# Remodelling a Helical Minibinder on the Sheet Face of a Fish Cystatin Domain

The surface covered by the binder is a largely nonpolar patch on the target's strands, with one loop at its edge. Ile60, Ile69, Val107, Val109, Leu111 and Leu119 supply the greasy ground, and the loop adds Ile63 and Ala64. Charged and polar residues are set among them: Lys58, Glu67, Arg115, Lys116 and Gln120. The target is a cystatin domain-containing protein from Clupeoidei, the group that includes herrings and anchovies. Cystatins are best known as inhibitors of cysteine proteases.

Target sequence: MAKFWGALFIYLTSALFTSYGAQVDQGLADKAANFAMSVYNHNSKEEFLYKLLSFDFKKIQVIAGTEYIINAKIELTNCQKSNYDEPEECSSSNTRNNLKRQQCHFVVVVLAGERKGLLQSICREHH

The binder is a three-helix minibinder. In the starting design, helix 2 lay at the centre of the interface. Its Phe31 and Tyr34 packed on the target's Leu111, its Ile35 and Ala38 on Leu119, and its Tyr42 packed beside Val107 and hydrogen-bonded to Glu67. Its Asp28 formed a salt bridge with Arg115. Helix 1 contributed Arg21 against Ile63 and Val23 against Leu111, and Leu53 of helix 3 packed on Ile60 and Ile69.

Starting design: DDSEERKEFMRLAKKIIRLGRKVEKGDDDAFDKYIAAATEFYRRFPDKNAEALRSLKKAIEKLAQ

In silico complex, binder last:
Amino acid sequence: MAKFWGALFIYLTSALFTSYGAQVDQGLADKAANFAMSVYNHNSKEEFLYKLLSFDFKKIQVIAGTEYIINAKIELTNCQKSNYDEPEECSSSNTRNNLKRQQCHFVVVVLAGERKGLLQSICREHH
Amino acid sequence: DDSEERKEFMRLAKKIIRLGRKVEKGDDDAFDKYIAAATEFYRRFPDKNAEALRSLKKAIEKLAQ
């Protein structure tokens, strides 16, 4: 009888930690995706900023930290890079009814809890 | 040549693991070297992302022996 109540307590606490851990993972993945976007925009030859529309991710543990494998949809905005605008506050660039979108594959490593590196950035046009 | 490609894969994997352990221990000088080596790895083996990560884990296991 005592094993039943102990097992129920362990099950309930595990469900709470699993849910909390999943929310923390999404927050860390969001930071990794935004880091990739900041680097992408910095290196872009476009005059205007790209914004992140959506992404999914996989998380892989490595010896130095965590790698986030990110597949993202991004879209060119009407905000100029020189104006220091936040990309998420920008409207889509509607150049005569044509949207410029890309599908991107990013690999971001997060080392020792705070430093990040962009290990791969491969984007292709989406028509 | 597959043999030469496998040798280069293992060389980069071993370098990444060695540098990764230094970064894990707080060696700030190793950070830039780690990023450079890992970037070169993904540049050389871009079509093997999932398989490359599996192979990197396997290489780590060999070095731990």

The structures and the outcomes below were all computed; none was measured. Each round changed the best design so far, called the parent, and all edits were made in the binder.

## 1. Phe31→Tyr

This single edit in helix 2 gave a predicted gain and was carried forward. Phe31 had packed on the target's Leu111 and Arg115. Tyr31 kept both contacts and added Ala112. The binder also shifted: its Asp32 took over the salt bridge with Arg115 from Asp28, and Ile35 moved from Leu119 to Leu111. Tyrosine keeps the aromatic ring and adds a polar hydroxyl, which probably suits a site where nonpolar and charged residues meet.

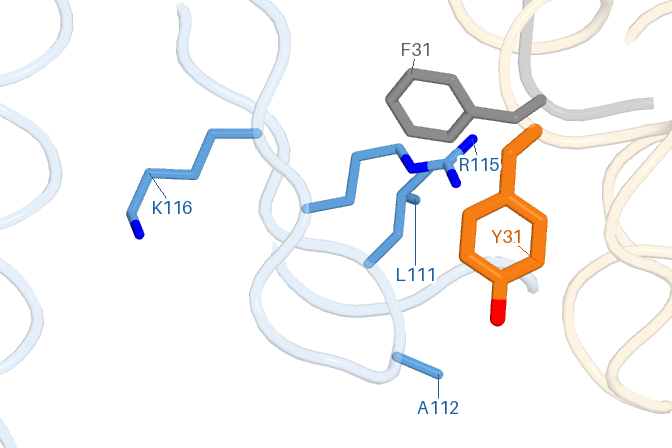
Close-up of Phe31→Tyr, with the old side chain in gray, the new one in orange and the target's Leu111, Ala112, Arg115 and Lys116 in blue. These views use one predicted model apiece and draw its polar contacts as dashes; the text counts only contacts that most of the models share.

## 2. Ile17→Tyr + Gly20→Tyr + Tyr34→Phe + Lys57→Phe

Together, these edits were predicted to destabilize the complex severely, and the parent stayed. In the parent, Ile17 and Gly20 of helix 1 only grazed the target's loop near Ile63, while Lys57 of helix 3 packed on Ile63 and Tyr34 on Ala64 and Leu111. The variant was not placed on the target with any confidence, so its new contacts cannot be read. One plausible reason is size: two tyrosines and a phenylalanine may have been too much bulk for the space around the loop.

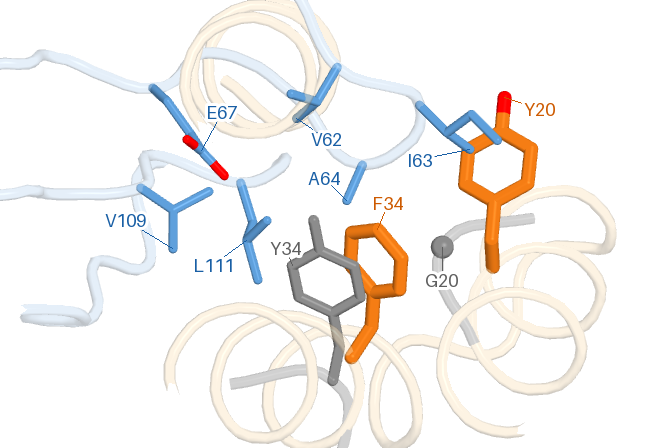
Close-up of Tyr34→Phe and Gly20→Tyr, the variant laid onto the earlier design's pose, near the target's Ile63, Ala64 and Leu111.

## 3. Tyr34→Trp + Thr39→Trp

This pair of helix 2 edits brought a large predicted loss, and neither was kept. Tyr34 had packed on the target's Ala64 and Leu111, and Thr39 had lightly touched Leu118 and Leu119. Again the model gave no trustworthy placement. Tryptophan is much larger than threonine and somewhat larger than tyrosine, so crowding is a reasonable inference, but the two positions cannot be separated.

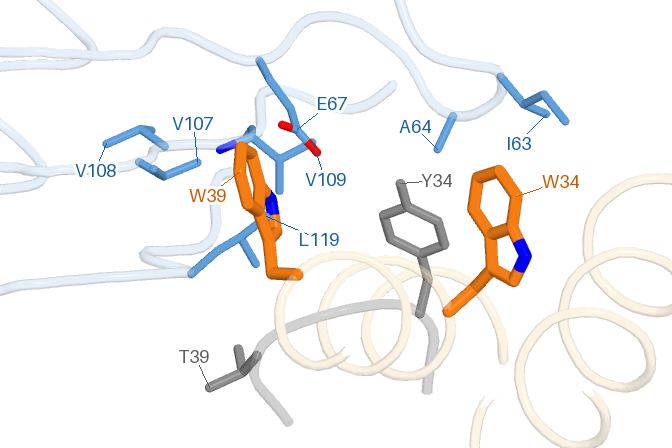
Close-up of Tyr34→Trp and Thr39→Trp, the variant laid onto the earlier design's pose, with the target's Ala64, Val109 and Leu119 among the residues drawn.

## 4. Tyr34→Lys + Arg54→Ile

The variant was predicted to bind far worse than the parent, which therefore remained in place. Tyr34 was the residue resting on the target's Ala64 and Leu111; Arg54, in helix 3, made only slight contact with Gln61. No reliable pose emerged to show what replaced these contacts. Lysine puts a positive charge where an aromatic ring had met nonpolar side chains, a likely cost, although the isoleucine may have contributed.

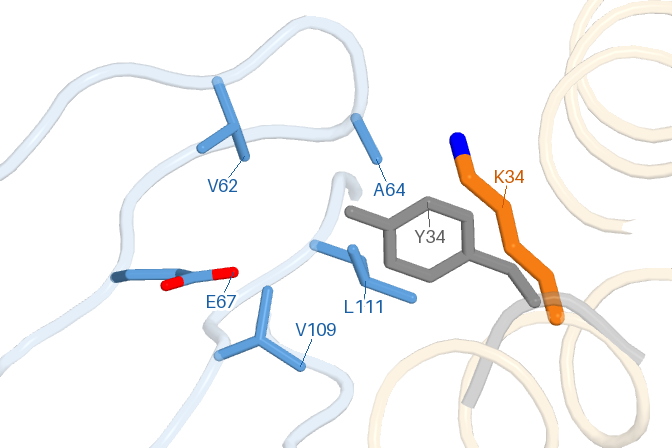
Close-up of Tyr34→Lys, the variant laid onto the earlier design's pose, near the target's Ala64, Glu67 and Leu111.

## 5. Thr39→Gln + Leu56→Asn

With these two edits the design was predicted to bind better, and both entered the new parent. Thr39 had only brushed the target's Leu118 and Leu119. Gln39 packed on Leu119, and its side chain hydrogen-bonded to the backbone of Leu118. Glutamine is longer than threonine and ends in a polar amide, which fits both new contacts. Residue 56, in helix 3, had no steady contact with the target before or after, so any part it played is not visible at the interface. The pose also shifted.

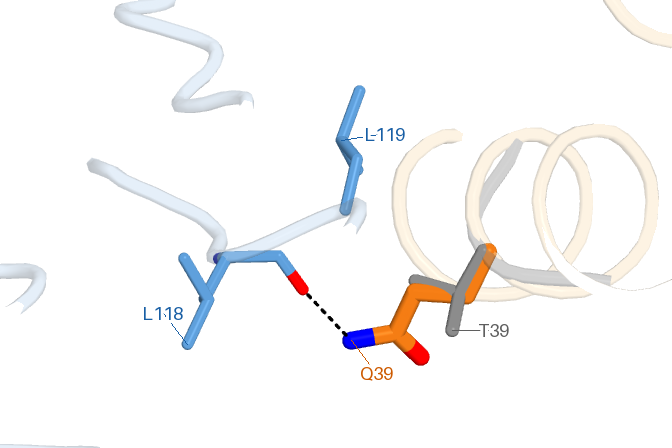
Close-up of Thr39→Gln beside the target's Leu118 and Leu119.

## 6. Val23→Tyr + Tyr34→Met + Tyr42→Phe + Pro46→Tyr

A severe predicted loss followed from this combination, and the parent was retained. Val23 and Tyr34 had both packed on the target's Ala64 and Leu111. Tyr42 had packed among Val107, Leu119 and Gln120 while hydrogen-bonding to Glu67, and Pro46, in the loop after helix 2, lay lightly against Gln120. The variant's position on the target was too uncertain to interpret. Phenylalanine has no hydroxyl and so cannot make Tyr42's hydrogen bond to Glu67; that is one probable cost among four simultaneous edits.

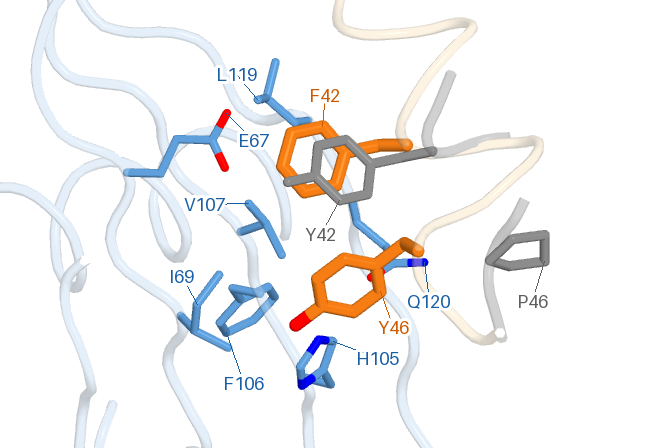
Close-up of Tyr42→Phe and Pro46→Tyr, the variant laid onto the earlier design's pose, near the target's Glu67, Val107, Leu119 and Gln120.

## 7. Arg54→Asn + Glu61→Asp

These helix 3 edits were predicted to stabilize the complex, and both were carried forward. Arg54 had no lasting contact in the parent, whereas the side chain of Asn54 hydrogen-bonded to the backbone of the target's Gln61. The binder shifted, and its Asn49, Ala50 and Glu51 all came to pack on Ile60. Asparagine's short polar side chain seems better suited to this spot than a long charged one. Residue 61 stayed clear of the target in both designs, so its share is unknown.

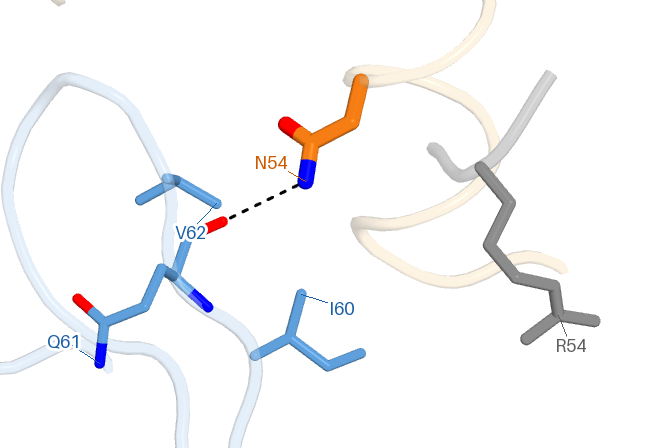
Close-up of Arg54→Asn, the old binder laid onto the new pose, near the target's Ile60, Gln61 and Val62.

## 8. Asp27→Ser + Asp32→Glu

Here the prediction was essentially unchanged, and the parent was left as it was. Asp27, in the loop before helix 2, made no steady contact with the target, and neither did Ser27. Asp32 had touched Arg115 only lightly; Glu32 lost even that. With so little contact at stake, a flat result is unsurprising. Aspartate and glutamate also carry the same negative charge.

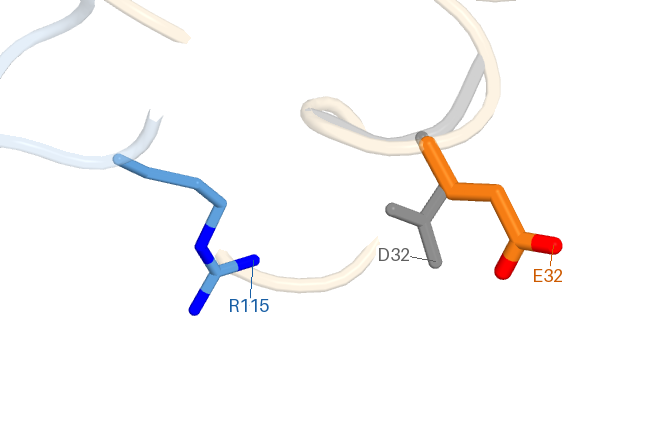
Close-up of Asp32→Glu near the target's Arg115.

## 9. Gly20→Ala + Tyr31→Phe + Ala38→Ser + Glu51→Asp

This set produced a predicted gain, and all four edits passed into the new parent, returning position 31 to phenylalanine. Ala20 packed on the target's Ile63, which Gly20 had only grazed. Phe31 held Leu111 and Arg115 as Tyr31 had, Ser38 stayed on Leu119, and Asp51 kept both the salt bridge with Lys58 and the packing on Ile60. Elsewhere, Ile17 gained Ile63, while Tyr34 exchanged Leu111 for Val109. Alanine's methyl group offers a little nonpolar surface that glycine lacks, which may have helped at the loop, but the edits came together and none can claim the gain.

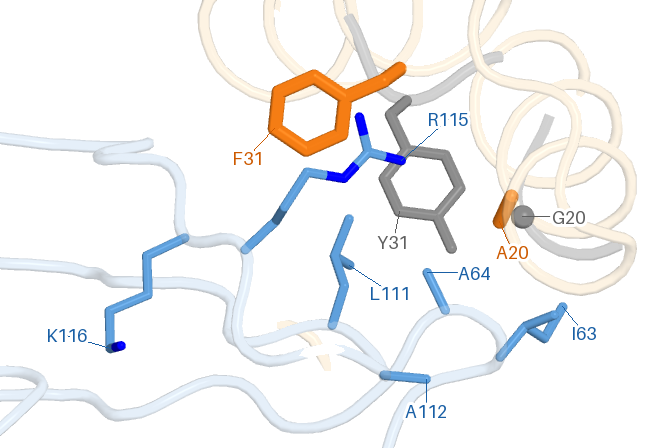
Close-up of Tyr31→Phe and Gly20→Ala, near the target's Ile63, Ala64, Leu111 and Arg115.

## 10. Ile35→Tyr + Asn49→Thr

The outcome was a large predicted loss, so the parent did not change. Tyr35 actually made more of its own surroundings than Ile35 had: it packed on the target's Gly117, Leu118 and Leu119, and its side chain hydrogen-bonded to the backbone of Leu118. The losses lay elsewhere. Thr49 no longer packed on Ile60 and Ile69, Arg21 and Glu24 left Ile63, and Tyr34 left Val109. The larger tyrosine may have gained its contacts by displacing the rest of the binder, though the threonine could have contributed.

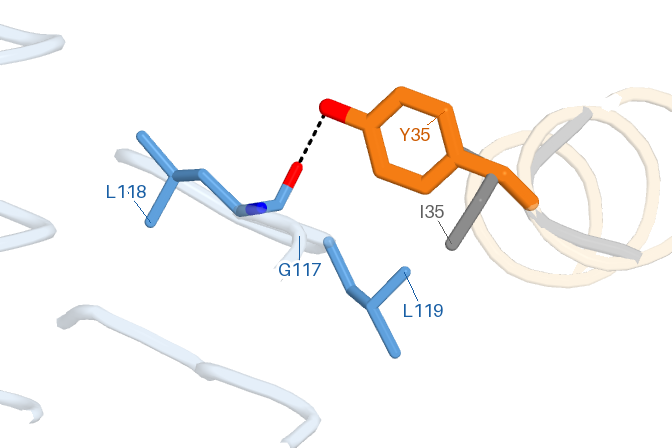
Close-up of Ile35→Tyr, the old binder laid onto the new pose, near the target's Gly117, Leu118 and Leu119.

## 11. Glu24→Ile + Phe31→Val + Pro46→His + Asp51→Trp

As a group, these edits were predicted to make binding worse, and none was adopted. Ile24 still packed on the target's Ile63, but Val31 kept Arg115 and lost Leu111. The backbone hydrogen bond from residue 46 to Gln120 faded to a light touch. Trp51 had no steady contact, whereas Asp51 had paired with Lys58 and packed on Ile60. Tryptophan carries no negative charge to pair with that lysine, a probable part of the loss.

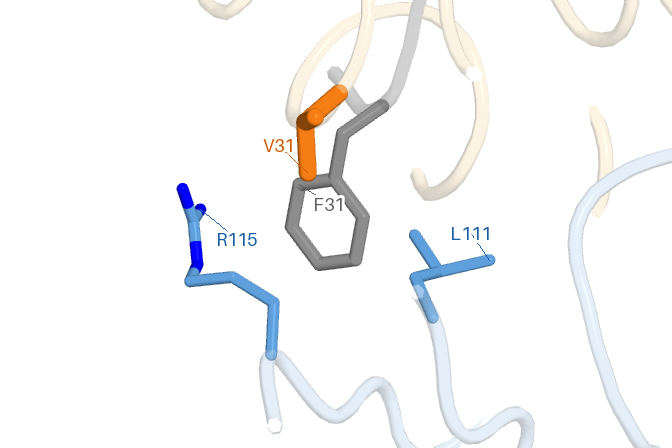
Close-up of Phe31→Val, the old binder laid onto the new pose, near the target's Leu111 and Arg115.

## 12. Asp47→Glu + Ala50→Pro

The parent survived this round too, since the pair was predicted to destabilize the complex. Residue 47, in the loop before helix 3, had no steady contact in either design. Ala50 had packed on the target's Ile60; Pro50 did not, and neighbouring Asn49 also left Ile60. Arg21 and Glu24 lost Ile63. Proline's ring restricts the backbone, which may have disturbed this stretch, but the effect of Glu47 cannot be excluded.

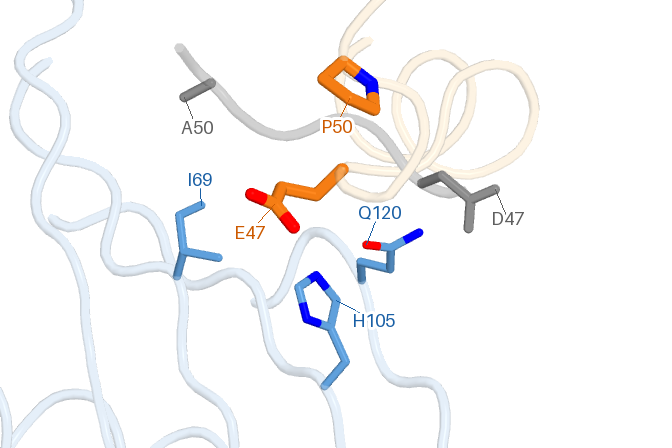
Close-up of Ala50→Pro and Asp47→Glu, the old binder laid onto the new pose, near the target's Ile69, His105 and Gln120.

## 13. Asp51→Glu + Lys58→Gln

Both edits lie in helix 3, and together they gave a predicted loss; the parent was kept. Asp51's salt bridge with the target's Lys58 and its packing on Ile60 weakened to slight contact in Glu51. The binder's own Lys58 had no steady contact before the edit, nor did Gln58 after it. Asn49 also lost Ile60 and Ile69. Glutamate has the same charge as aspartate but a longer side chain, so length is the likelier difference at position 51.

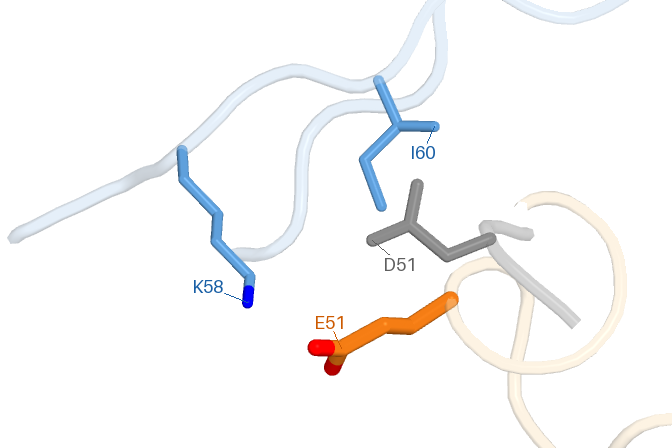
Close-up of Asp51→Glu near the target's Lys58 and Ile60.

## 14. Asp2→Thr + Asp51→Glu

This variant, too, was predicted to bind worse, leaving the parent in place. Glu51 now kept both the salt bridge with the target's Lys58 and the packing on Ile60, so loss of those contacts cannot be the explanation. Residue 2, near the start of helix 1, made no steady contact in either design. The visible change was at Asn49, which no longer packed on Ile60 and Ile69. The extra length of Glu51 may have disturbed that neighbouring region.

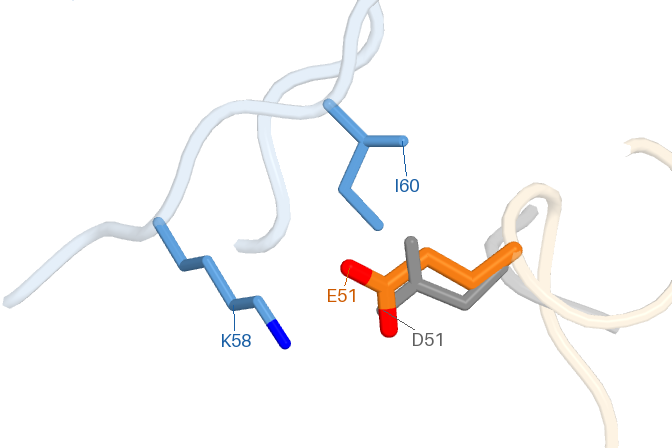
Close-up of Asp51→Glu, from the round that also changed Asp2, near the target's Lys58 and Ile60.

## 15. Asp51→Glu + Asp61→Tyr

A predicted loss was the result, and neither edit was kept. Glu51 again held the target's Lys58 and Ile60. Tyr61 packed on Ile63, where Asp61 had made no steady contact, but Lys57 gave up its own packing there. The bulkier tyrosine may simply have taken Lys57's place. That exchange does not fully explain the outcome.

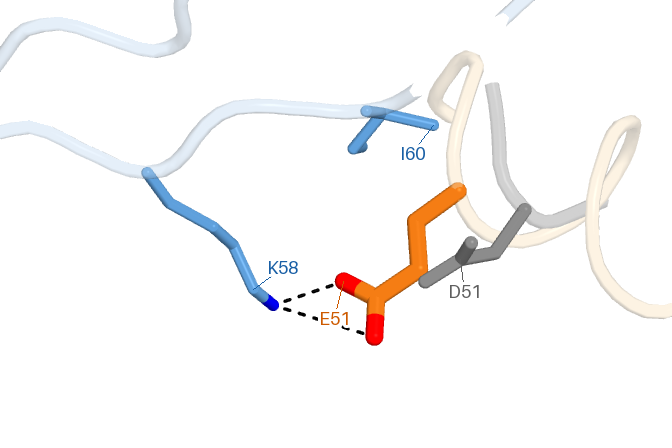
Close-up of Asp51→Glu, from the round that also changed Asp61, near the target's Lys58 and Ile60.

## 16. Ala20→Tyr + Arg21→Tyr + Phe31→Val + Gln39→Met

The complex was predicted to be strongly destabilized by this set, and the parent stood. Tyr20 packed on the target's Val62 and Ile63, and Tyr21 on Ile63, but Ile17 lost Ile63. Val31 kept Leu111 and lost Arg115. Met39 still packed on Leu119 without the hydrogen bond to the backbone of Leu118. Methionine lacks glutamine's polar amide, which accounts for that lost bond and perhaps for part of the decline.

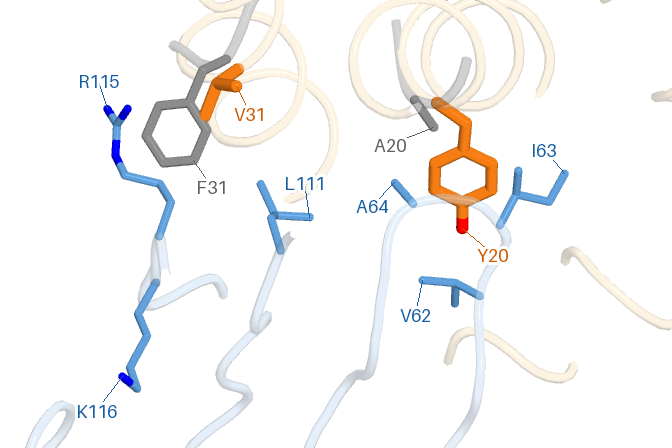
Close-up of Ala20→Tyr and Phe31→Val, near the target's Val62, Ile63, Leu111 and Arg115.

## 17. Asp51→Glu

Tested alone, this edit was predicted to make binding worse, and Asp51 remained in the parent. Glu51 had no steady contact with the target, losing both the salt bridge with Lys58 and the packing on Ile60. Asn49 left Ile60 and Ile69, and Glu24 left Ile63. Since charge is unchanged, the longer side chain is the probable cause.

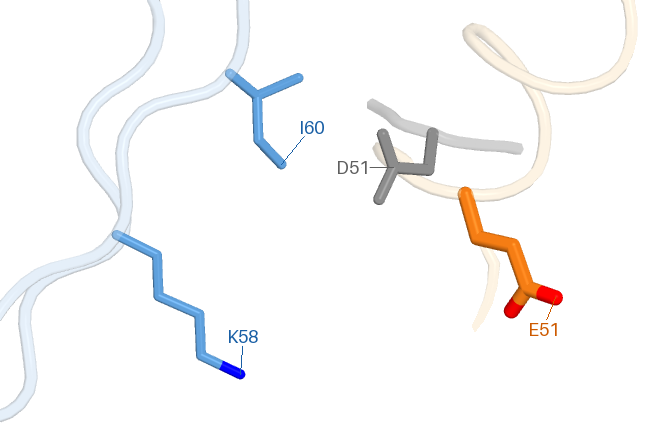
Close-up of Asp51→Glu as a single edit, near the target's Lys58 and Ile60.

## 18. Asp61→Tyr

On its own, this edit also gave a predicted loss, and the parent was unchanged. Neither Asp61 nor Tyr61 made steady contact with the target. The pose shifted, however, and Glu24 lost Ile63, Asn49 lost Ile69 and Ala50 lost Ile60. Exchanging a small charged residue for a large aromatic one may have favoured a different placement, but the contacts do not show how.

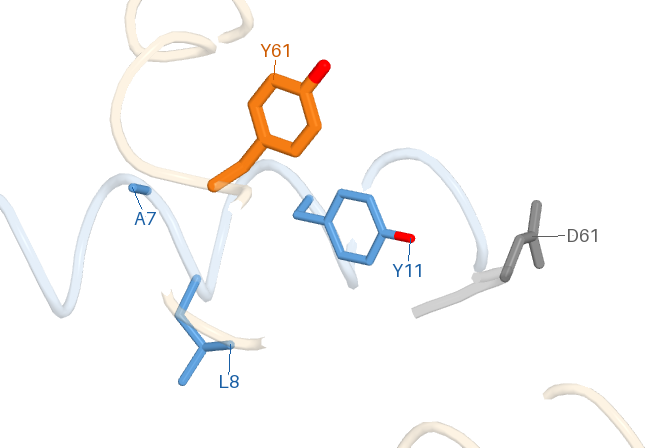
Close-up of Asp61→Tyr, the old binder laid onto the new pose, near the target's Ala7, Leu8 and Tyr11.

## The resulting design

The best design overall was the parent established in round 9, predicted to bind far better than the starting design. It combines Gly20→Ala, Ala38→Ser, Thr39→Gln, Glu51→Asp, Arg54→Asn, Leu56→Asn and Glu61→Asp, with Phe31 as in the original.

Final design: DDSEERKEFMRLAKKIIRLARKVEKGDDDAFDKYIAASQEFYRRFPDKNADALNSNKKAIDKLAQ

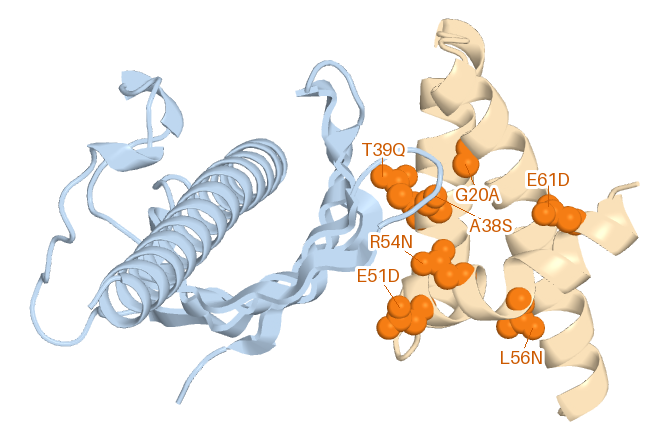
The whole final complex, with the target in pale blue, the binder in pale orange and the side chains that differ from the start as orange spheres.

## What this target wants from a binder

The predictions favor a helix 2 that lays nonpolar and aromatic side chains across the target's strands. Position 31 calls for an aromatic residue against Leu111 and Arg115: phenylalanine and tyrosine both appeared in improved designs, while valine appeared only in losing combinations. Tyr34 and Tyr42 are best retained, since every replacement tried came with a large predicted loss, though always alongside other edits. Ile35 suits Leu119. At position 39, glutamine can both pack and reach the backbone of Leu118; tryptophan and methionine fared badly in combination.

Helix 3 and the loop before it favor compact side chains. The firmest lesson is Asp51, facing Lys58 and Ile60: glutamate was predicted to be worse alone and in every pairing, even where the salt bridge survived. Asn54 can bond to the backbone of Gln61, and Asn49 and Ala50 cover Ile60, with Asn49 also reaching Ile69. Asp61 is better left small, as tyrosine there was unfavorable even alone.

Around Ile63, helix 1 appears to want a small residue at position 20, where alanine joined a gain and tyrosine joined two large losses. What to avoid, then, is added bulk near that loop, and any new contact bought by shifting the binder away from Ile60, Ile63 and Ile69.